Researcher: The target is a bacterial dinitrogenase iron-molybdenum cofactor biosynthesis domain-containing protein.

Target sequence: MLLSNPPEIQALRFGRIVIDNVVYNRDVIIFPDRVLSNWRRRDGHNLALEDLVEVLEGNPETIILGQGVFGRMKVSGDVREWITERGIELIVFRTEGARKAYNELREQRRVIAALHLSC

Starting nanobody, numbered sequentially: QVQLVESGGGLVQPGGSLRLSCAASRSISGLMAAGWYRQAPGKERESVASHWSGGTPYYADSVKGRFTISRDNAKNTVYLQMNSLKPEDTAVYYCTTMYDESDPPSWGQGTQVTVSS

Structure prediction before any mutation:
Amino acid sequence: MLLSNPPEIQALRFGRIVIDNVVYNRDVIIFPDRVLSNWRRRDGHNLALEDLVEVLEGNPETIILGQGVFGRMKVSGDVREWITERGIELIVFRTEGARKAYNELREQRRVIAALHLSC
Amino acid sequence: QVQLVESGGGLVQPGGSLRLSCAASRSISGLMAAGWYRQAPGKERESVASHWSGGTPYYADSVKGRFTISRDNAKNTVYLQMNSLKPEDTAVYYCTTMYDESDPPSWGQGTQVTVSS
């Protein structure tokens, strides 16, 4: 059955996420109309604005960042300020919490979620 | 299990203000999220305002600039300040909180807001 939009996270565990019946084993960005697989950052432990170009080009009302199971992907104050100064809601959690926020918000507003699935 | 009790609703004239309170039975300093939803007769429930931990508040376009979500951790209370009220704001307002990614959101029973001359 084709869902109207946006994608739904159905399951999540270390290094694995199921979205609309498709299994992903690498980090993802979830857009209102698609999933980008194999999302990589220049520094895997320190998220930079350059890592979010595709996210920002998607014109989100809300950005959700999943930091990994143990929160190893850090989001600096500078990145947070840059996003929020532009009127974009920013939500940052370890990835299980990010999943929760994503599934709660996906039908309420234009959400883009960038999720680190492992450490 | 948290219990939420909303108060502060009532009848107000257009252009008026109300402050809704949501008293929680448990400390709110560790919340993942707090929010306010509303439901008018014959309409679906809609998000009005929310505040997720570590983020900035969100407001629906229909209330931006008029409503402010806030909280007082010492009183275990979440607030919604509603200014410049319009008849379209008439609804039952519900407080919601979320403490843990594994639990469903908790909801209050609601408080009625009526904006009418």
């Amino acid at each position: 059955m084709l869902l109207s939009n946006p994608p739904e996270i159905q399951a999540l565990r270390f290094g694995r996420i199921v979205i609309d019946n498709v299994v992903y084993n690498r980090d993802v960005i979830i857009f209102p109309d698609r999933v980008l697989s194999n999302w990589r950052r220049r520094d895997g432990h320190n998220l930079a604005l350059e890592d979010l170009v595709e996210v920002l080009e998607g014109n989100p009302e809300t950005i959700i960042l999943g930091q990994g199971v143990f929160g190893r992907m850090k989001v600096s104050g500078d990145v947070r300020e840059w996003i929020t100064e532009r009127g974009i809601e920013l939500i940052v959690f370890r990835t299980e919490g990010a999943r929760k926020a994503y599934n709660e918000l996906r039908e309420q507003r234009r959400v883009i979620a960038a999720l680190h699935l492992s450490c | 299990q948290v219990q939420l009790v909303e108060s502060g609703g009532g009848l107000v004239q257009p252009g008026g203000s109300l402050r809704l309170s949501c008293a929680a039975s448990r400390s709110i300093s560790g919340l993942m999220a707090a929010g306010w939803y509303r439901q008018a007769p014959g309409k679906e429930r809609e998000s009005v305002a929310s505040h997720w931990s570590g983020g900035t508040p969100y407001y629906a376009d229909s209330v931006k600039g008029r409503f402010t979500i806030s909280r007082d951790n010492a009183k275990n209370t979440v607030y919604l300040q509603m200014n410049s009220l319009k008849p379209e704001d008439t609804a039952v307002y519900y407080c919601t909180t979320m403490y843990d990614e594994s639990d469903p959101p908790s909801w209050g029973q609601g408080t009625q807001v009526t904006v009418s001359s």

Modeller: All structures and outcomes here are computed predictions, and real binding may differ.

Researcher: True or false: the W52L, E101Y mutant and the starting design, our first reference, bind about equally.

Modeller: False; predicted binding is far worse, with no reliable pose. In the reference, CDR2's Trp52 lies against the target's Ile91, Phe93, Ala101, Glu104 and Leu105, while CDR3's Glu101 meets its Glu96 and Lys100. Leucine probably covers too little of that largely hydrophobic patch, though either substitution could contribute.

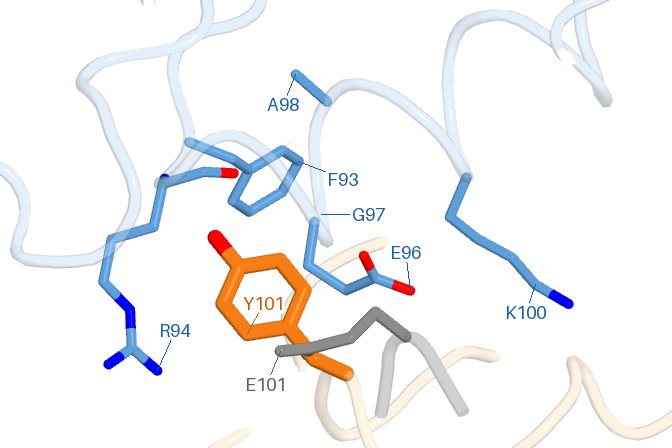
E101Y overlaid on the reference pose near target Glu96 and Lys100, with the old side chain gray, the new orange and target residues blue. In every panel, a dashed line is a polar contact in that particular model; the text counts only contacts that most of the models share.

Researcher: How does S50E compare with the reference in affinity?

Modeller: It is predicted to fall far short. Ser50 in CDR2 hydrogen-bonds to target Arg109. Glutamate could in principle pair with arginine, but no convincing complex emerges, perhaps for lack of room.

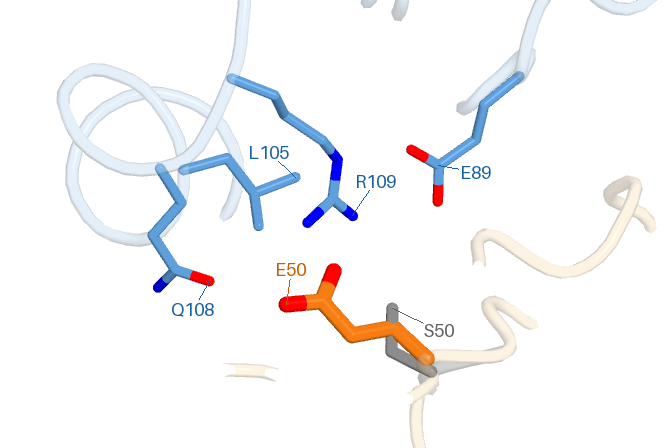
S50E overlaid near target Glu89 and Arg109.

Researcher: Does W52M alone give better affinity?

Modeller: No, much poorer predicted affinity, and the placement becomes uncertain. Methionine is hydrophobic but narrow and flexible, so the patch seems to need tryptophan's broad, rigid ring.

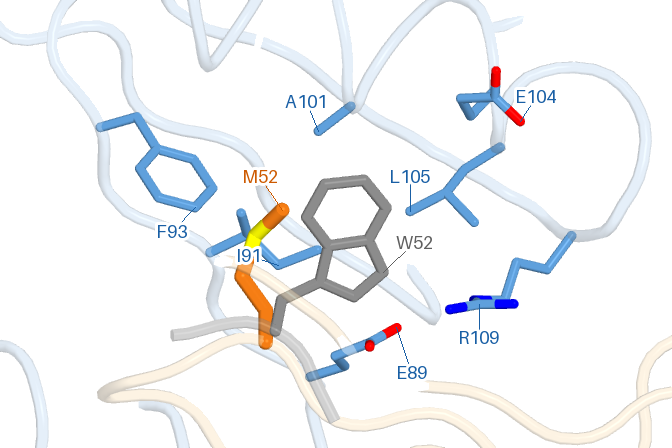
W52M overlaid near target Ile91, Phe93 and Leu105.

Researcher: S50Q with M98I would impair recognition. True?

Modeller: True, severely, according to the model, which cannot settle on a pose. Glutamine lengthens the side chain facing target Arg109, and branched isoleucine replaces CDR3's Met98, which rests on target Lys100 and Glu104. Their effects cannot be separated.

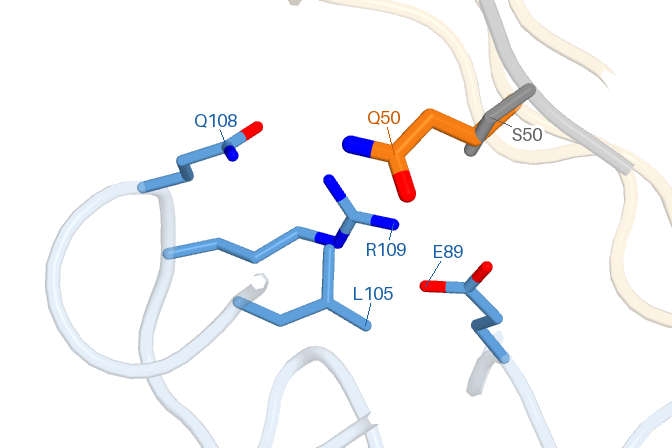
S50Q overlaid near target Leu105 and Arg109.

Researcher: Does S50Y make the binder less effective?

Modeller: Yes, far less in the prediction, with no dependable docking. Tyrosine keeps a hydroxyl, but its ring probably cannot fit where serine reaches target Arg109.

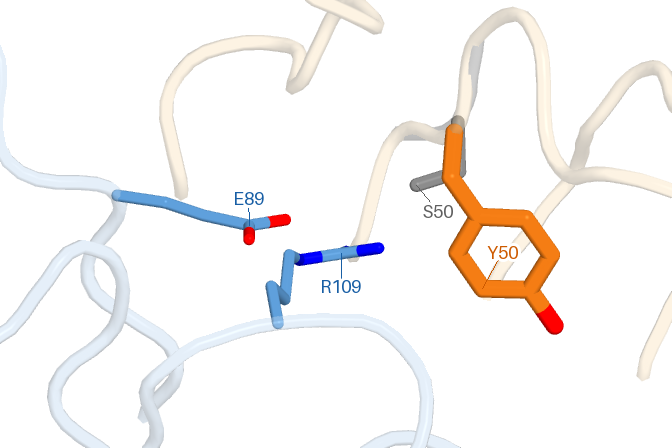
S50Y overlaid near target Glu89 and Arg109.

Researcher: How would the binder fare carrying M32L and G54Y?

Modeller: Likely far worse than the reference. CDR1's Met32 sits on target Phe93 and Gly97, and CDR2's Gly54 skims target Arg80 and Leu90. Branching at one or bulk at the other could spoil the fit, but the pose is too uncertain to tell.

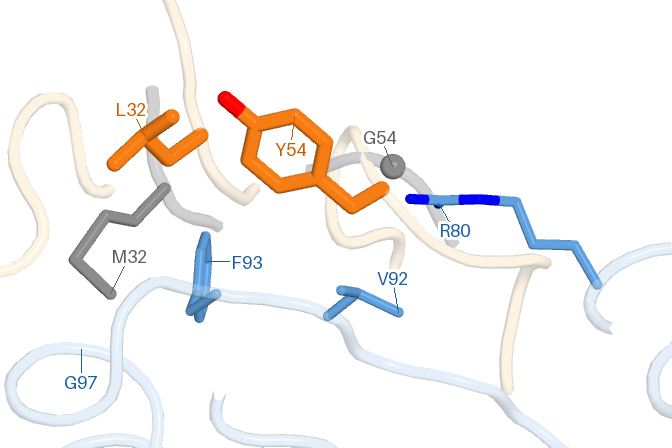
G54Y and M32L with target Arg80, Phe93 and Gly97.

Researcher: True or false: T56S with Y58F binds about as well as the reference.

Modeller: False; it is predicted to bind worse. In CDR2, Phe58 keeps tyrosine's packing on target Glu89 and Arg109, but Ser56 only grazes target Thr84, where threonine fitted closely. Losing the methyl or the hydroxyl may outweigh new backbone hydrogen bonds from binder Asp100 and Glu101 to target Lys100.

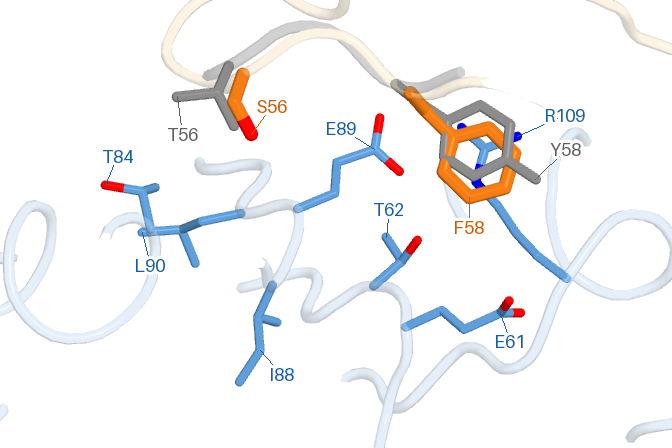
Y58F and T56S with target Thr84, Glu89 and Arg109.

Researcher: How does M98P with P105E compare?

Modeller: It falls far short in the model, lacking a credible pose. Both original CDR3 residues lean on target Glu104. Proline may distort the loop, and glutamate may repel that acid.

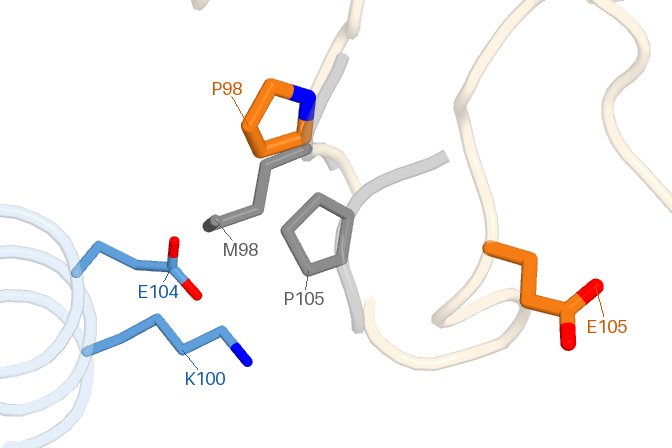
M98P and P105E overlaid near target Lys100 and Glu104.

Researcher: Does M32V with Y58T improve affinity?

Modeller: No, expected affinity is much poorer, and the binding geometry is unresolved. Both side chains shrink, plausibly withdrawing from target Phe93 and Gly97 at one site and Glu89 and Arg109 at the other.

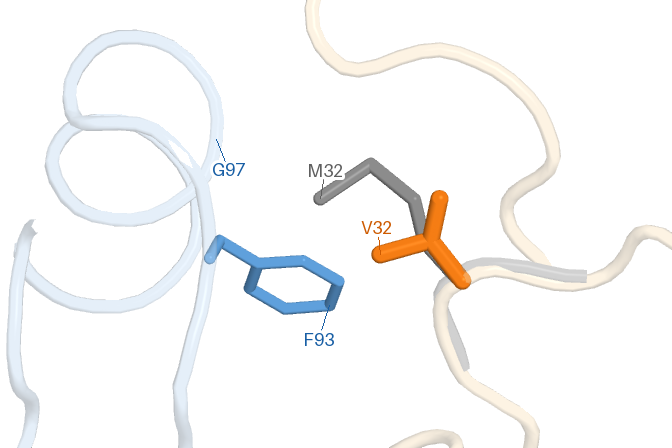
M32V overlaid near target Phe93 and Gly97.

Researcher: M32I would impair recognition. True?

Modeller: True; the predicted loss is large, with no trustworthy pose. Isoleucine is similar in size and hydrophobicity, so methionine's unbranched reach toward target Phe93 and Gly97 appears to matter.

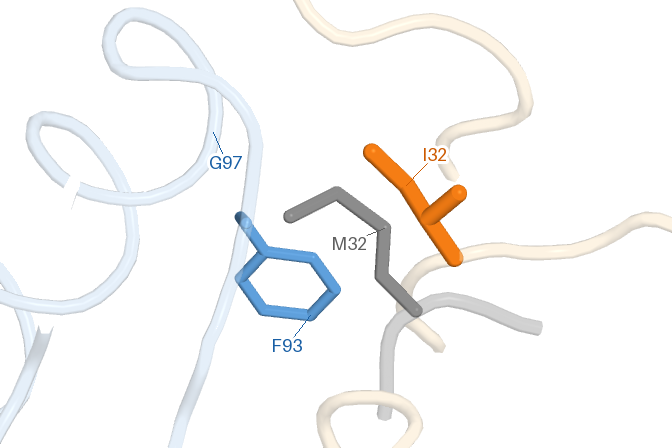
M32I with target Phe93 and Gly97.

Researcher: Does S50N make the binder less effective?

Modeller: Yes, predicted binding is weaker, though less drastically than with the other Ser50 replacements. The pose is again uncertain. Even a small amide seems too big for serine's place beside target Arg109.

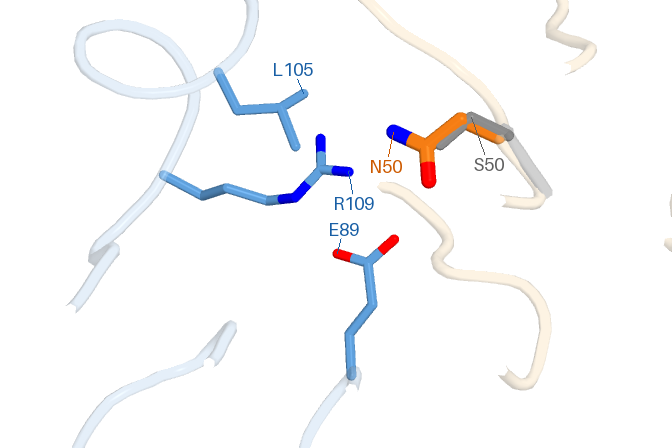
S50N overlaid near target Leu105 and Arg109.

Researcher: How would the binder fare with G55P?

Modeller: Likely better, so this becomes the reference. Gly55 brushes target Leu90, while proline holds no consistent contact and may instead reshape CDR2. Binder Ser53 gains a hydrogen bond to target Val92's backbone, and binder Asp100 a backbone bond to target Lys100. Binder Asp61 also no longer sits near the like-charged target Glu61, though Met98 and Glu101 lose some packing.

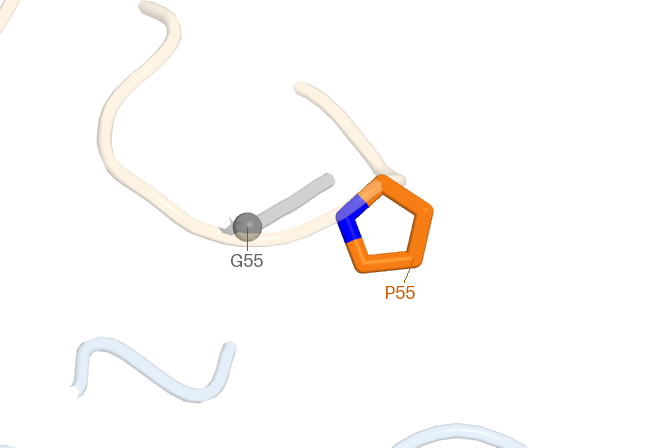
G55P, with the old binder overlaid on the new pose and no target residue close enough to draw.

Researcher: True or false: adding Y58W and D100N leaves binding about equal.

Modeller: False; predicted binding improves, and both carry forward. Trp58 keeps tyrosine's contact with target Arg109, packs on target Glu89 and hydrogen-bonds to target Glu61. CDR3's Asn100 loses aspartate's backbone bond to target Lys100, while binder Met98 and Glu101 regain packing and Pro105 loses it. The larger ring with its NH donor is a plausible cause, but is not isolated.

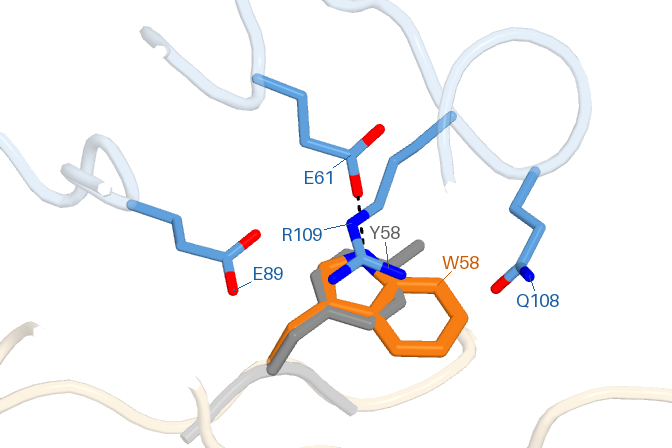
Y58W with target Glu61, Glu89 and Arg109.

Researcher: How does P55S with P104A compare with this reference?

Modeller: It is predicted to outperform it, and takes its place. Pro55, here resting on target Thr84, becomes a serine skimming target Leu90 and Ile91. CDR3's Ala104 gives up proline's faint touch on target Lys100. Binder Pro105 returns to target Glu104, but Ser53 loses its bond to target Val92. These contacts do not clearly explain the gain.

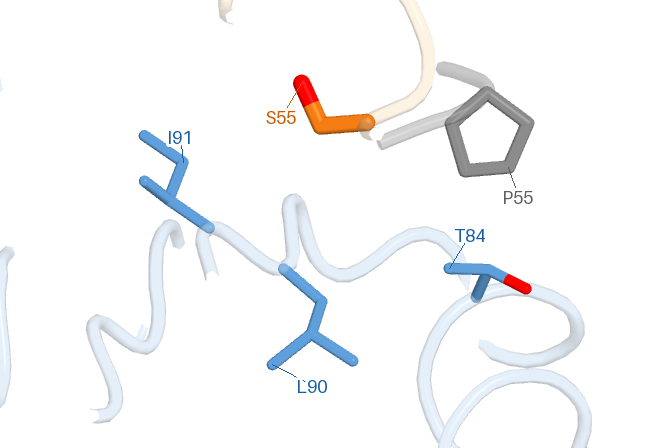
P55S with target Thr84, Leu90 and Ile91.

Researcher: Does S55G with S102A give better affinity?

Modeller: No, poorer predicted affinity. Gly55 only brushes target Leu90, and CDR3's Ala102 loses serine's backbone hydrogen bond to target Lys100. Binder Pro105 leaves target Glu104, although Thr56 meets target Thr84. Alanine has the same backbone as serine, so a shifted loop may be responsible.

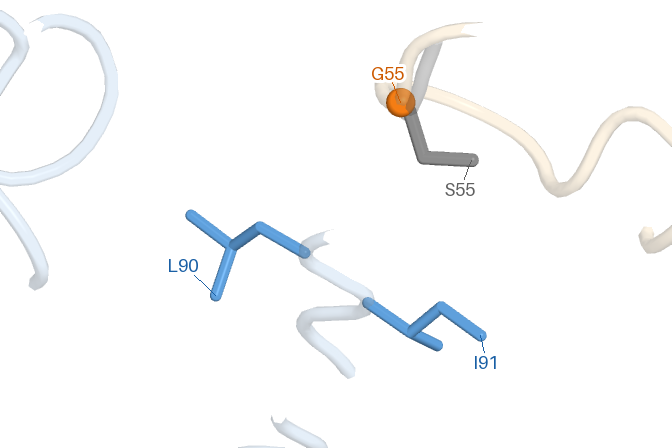
S55G with target Leu90 and Ile91.

Researcher: S53Q with D103N would impair recognition. True?

Modeller: Not true; recognition is expected to improve, making this the reference. Gln53 packs on target Phe93 as serine does. CDR3's Asp103 forms a salt bridge with target Arg99 but lies near target Glu96. Neutral Asn103 hydrogen-bonds to Arg99 without that repulsion, which may help, though Gln53 could contribute too. Binder Trp58 loses some packing against target Glu61.

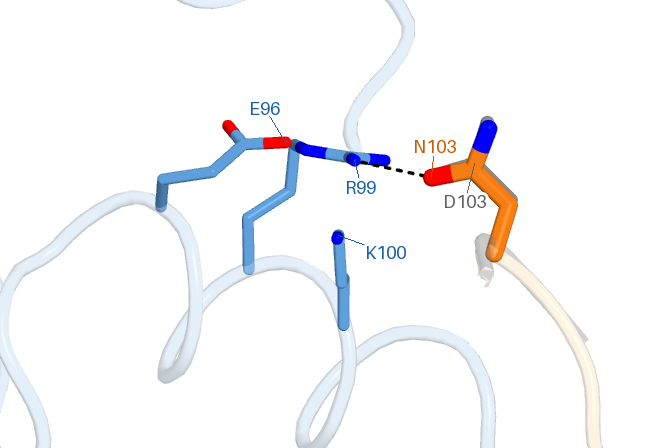
D103N with target Glu96, Arg99 and Lys100.

Researcher: Does P105D make the binder less effective?

Modeller: Yes, less effective in the model. Aspartate gains a salt bridge with target Lys100 but puts negative charge beside target Glu104, where proline packs. Binder Asn103 also loses its bond to target Arg99. These costs seem to exceed the benefit, even with Met98 gaining contact with target Glu104.

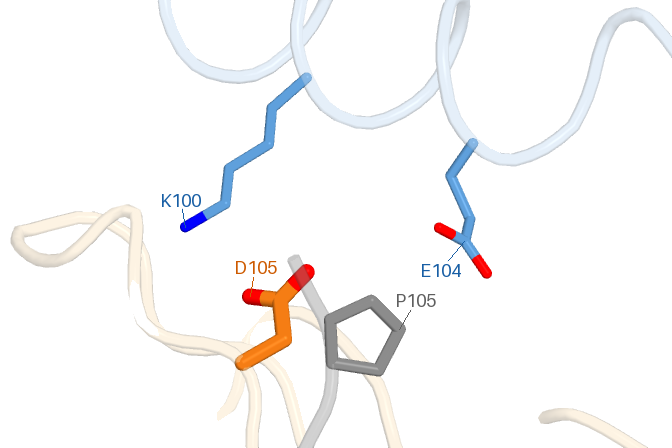
P105D with target Lys100 and Glu104.

Researcher: How would the binder fare with M32L and Q53L?

Modeller: Likely worse than the reference. Leu53 keeps glutamine's contact with target Phe93. Leu32 also touches Phe93 but loses methionine's contacts with target Gly97 and Lys100. That fits a need for reach at position 32, without clearing Leu53.

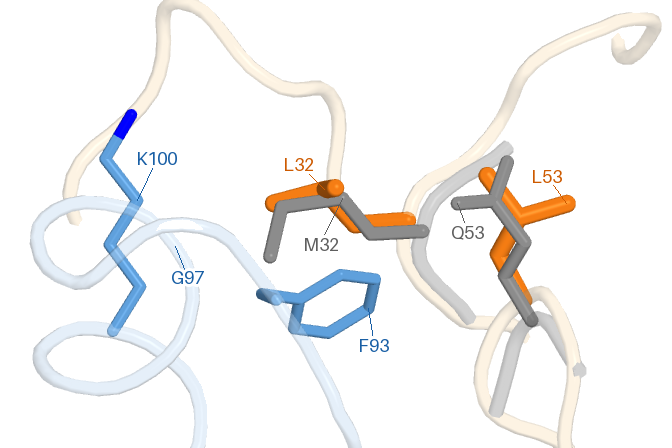
M32L and Q53L with target Phe93, Gly97 and Lys100.

Researcher: Which design is best overall?

Modeller: The one carrying S53Q, G55S, Y58W, D100N, D103N and P104A. It has a confidently modelled interface and is predicted to bind far better than the start.

Its sequence: QVQLVESGGGLVQPGGSLRLSCAASRSISGLMAAGWYRQAPGKERESVASHWQGSTPWYADSVKGRFTISRDNAKNTVYLQMNSLKPEDTAVYYCTTMYNESNAPSWGQGTQVTVSS

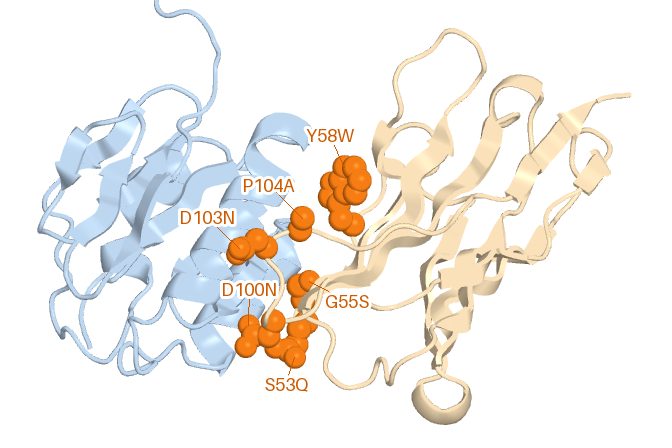
The final complex, with the target pale blue, the binder pale orange and changed side chains as orange spheres.

Researcher: What does this target want from a binder?

Modeller: The predictions favor broad Trp52 on the target's hydrophobic patch around Ile91, Phe93 and Leu105, with unbranched Met32 and Gln53 also meeting Phe93. They favor small Ser50 bonding to target Arg109, and Trp58 covering target Glu89 and Arg109 while bonding to Glu61. Framework Tyr37 and Ser47 hydrogen-bond to target Gln108, with Tyr37 also reaching Glu104.

In CDR3, the favored contacts are uncharged. Met98 packs on target Lys100, Asn100 and Ser102 make backbone bonds to it, Asn103 bonds to target Arg99, and Pro105 rests on target Glu104.

The predictions argue against shrinking position 52, enlarging 50, branching 32, or placing acids beside the target's glutamates, even where a salt bridge is available.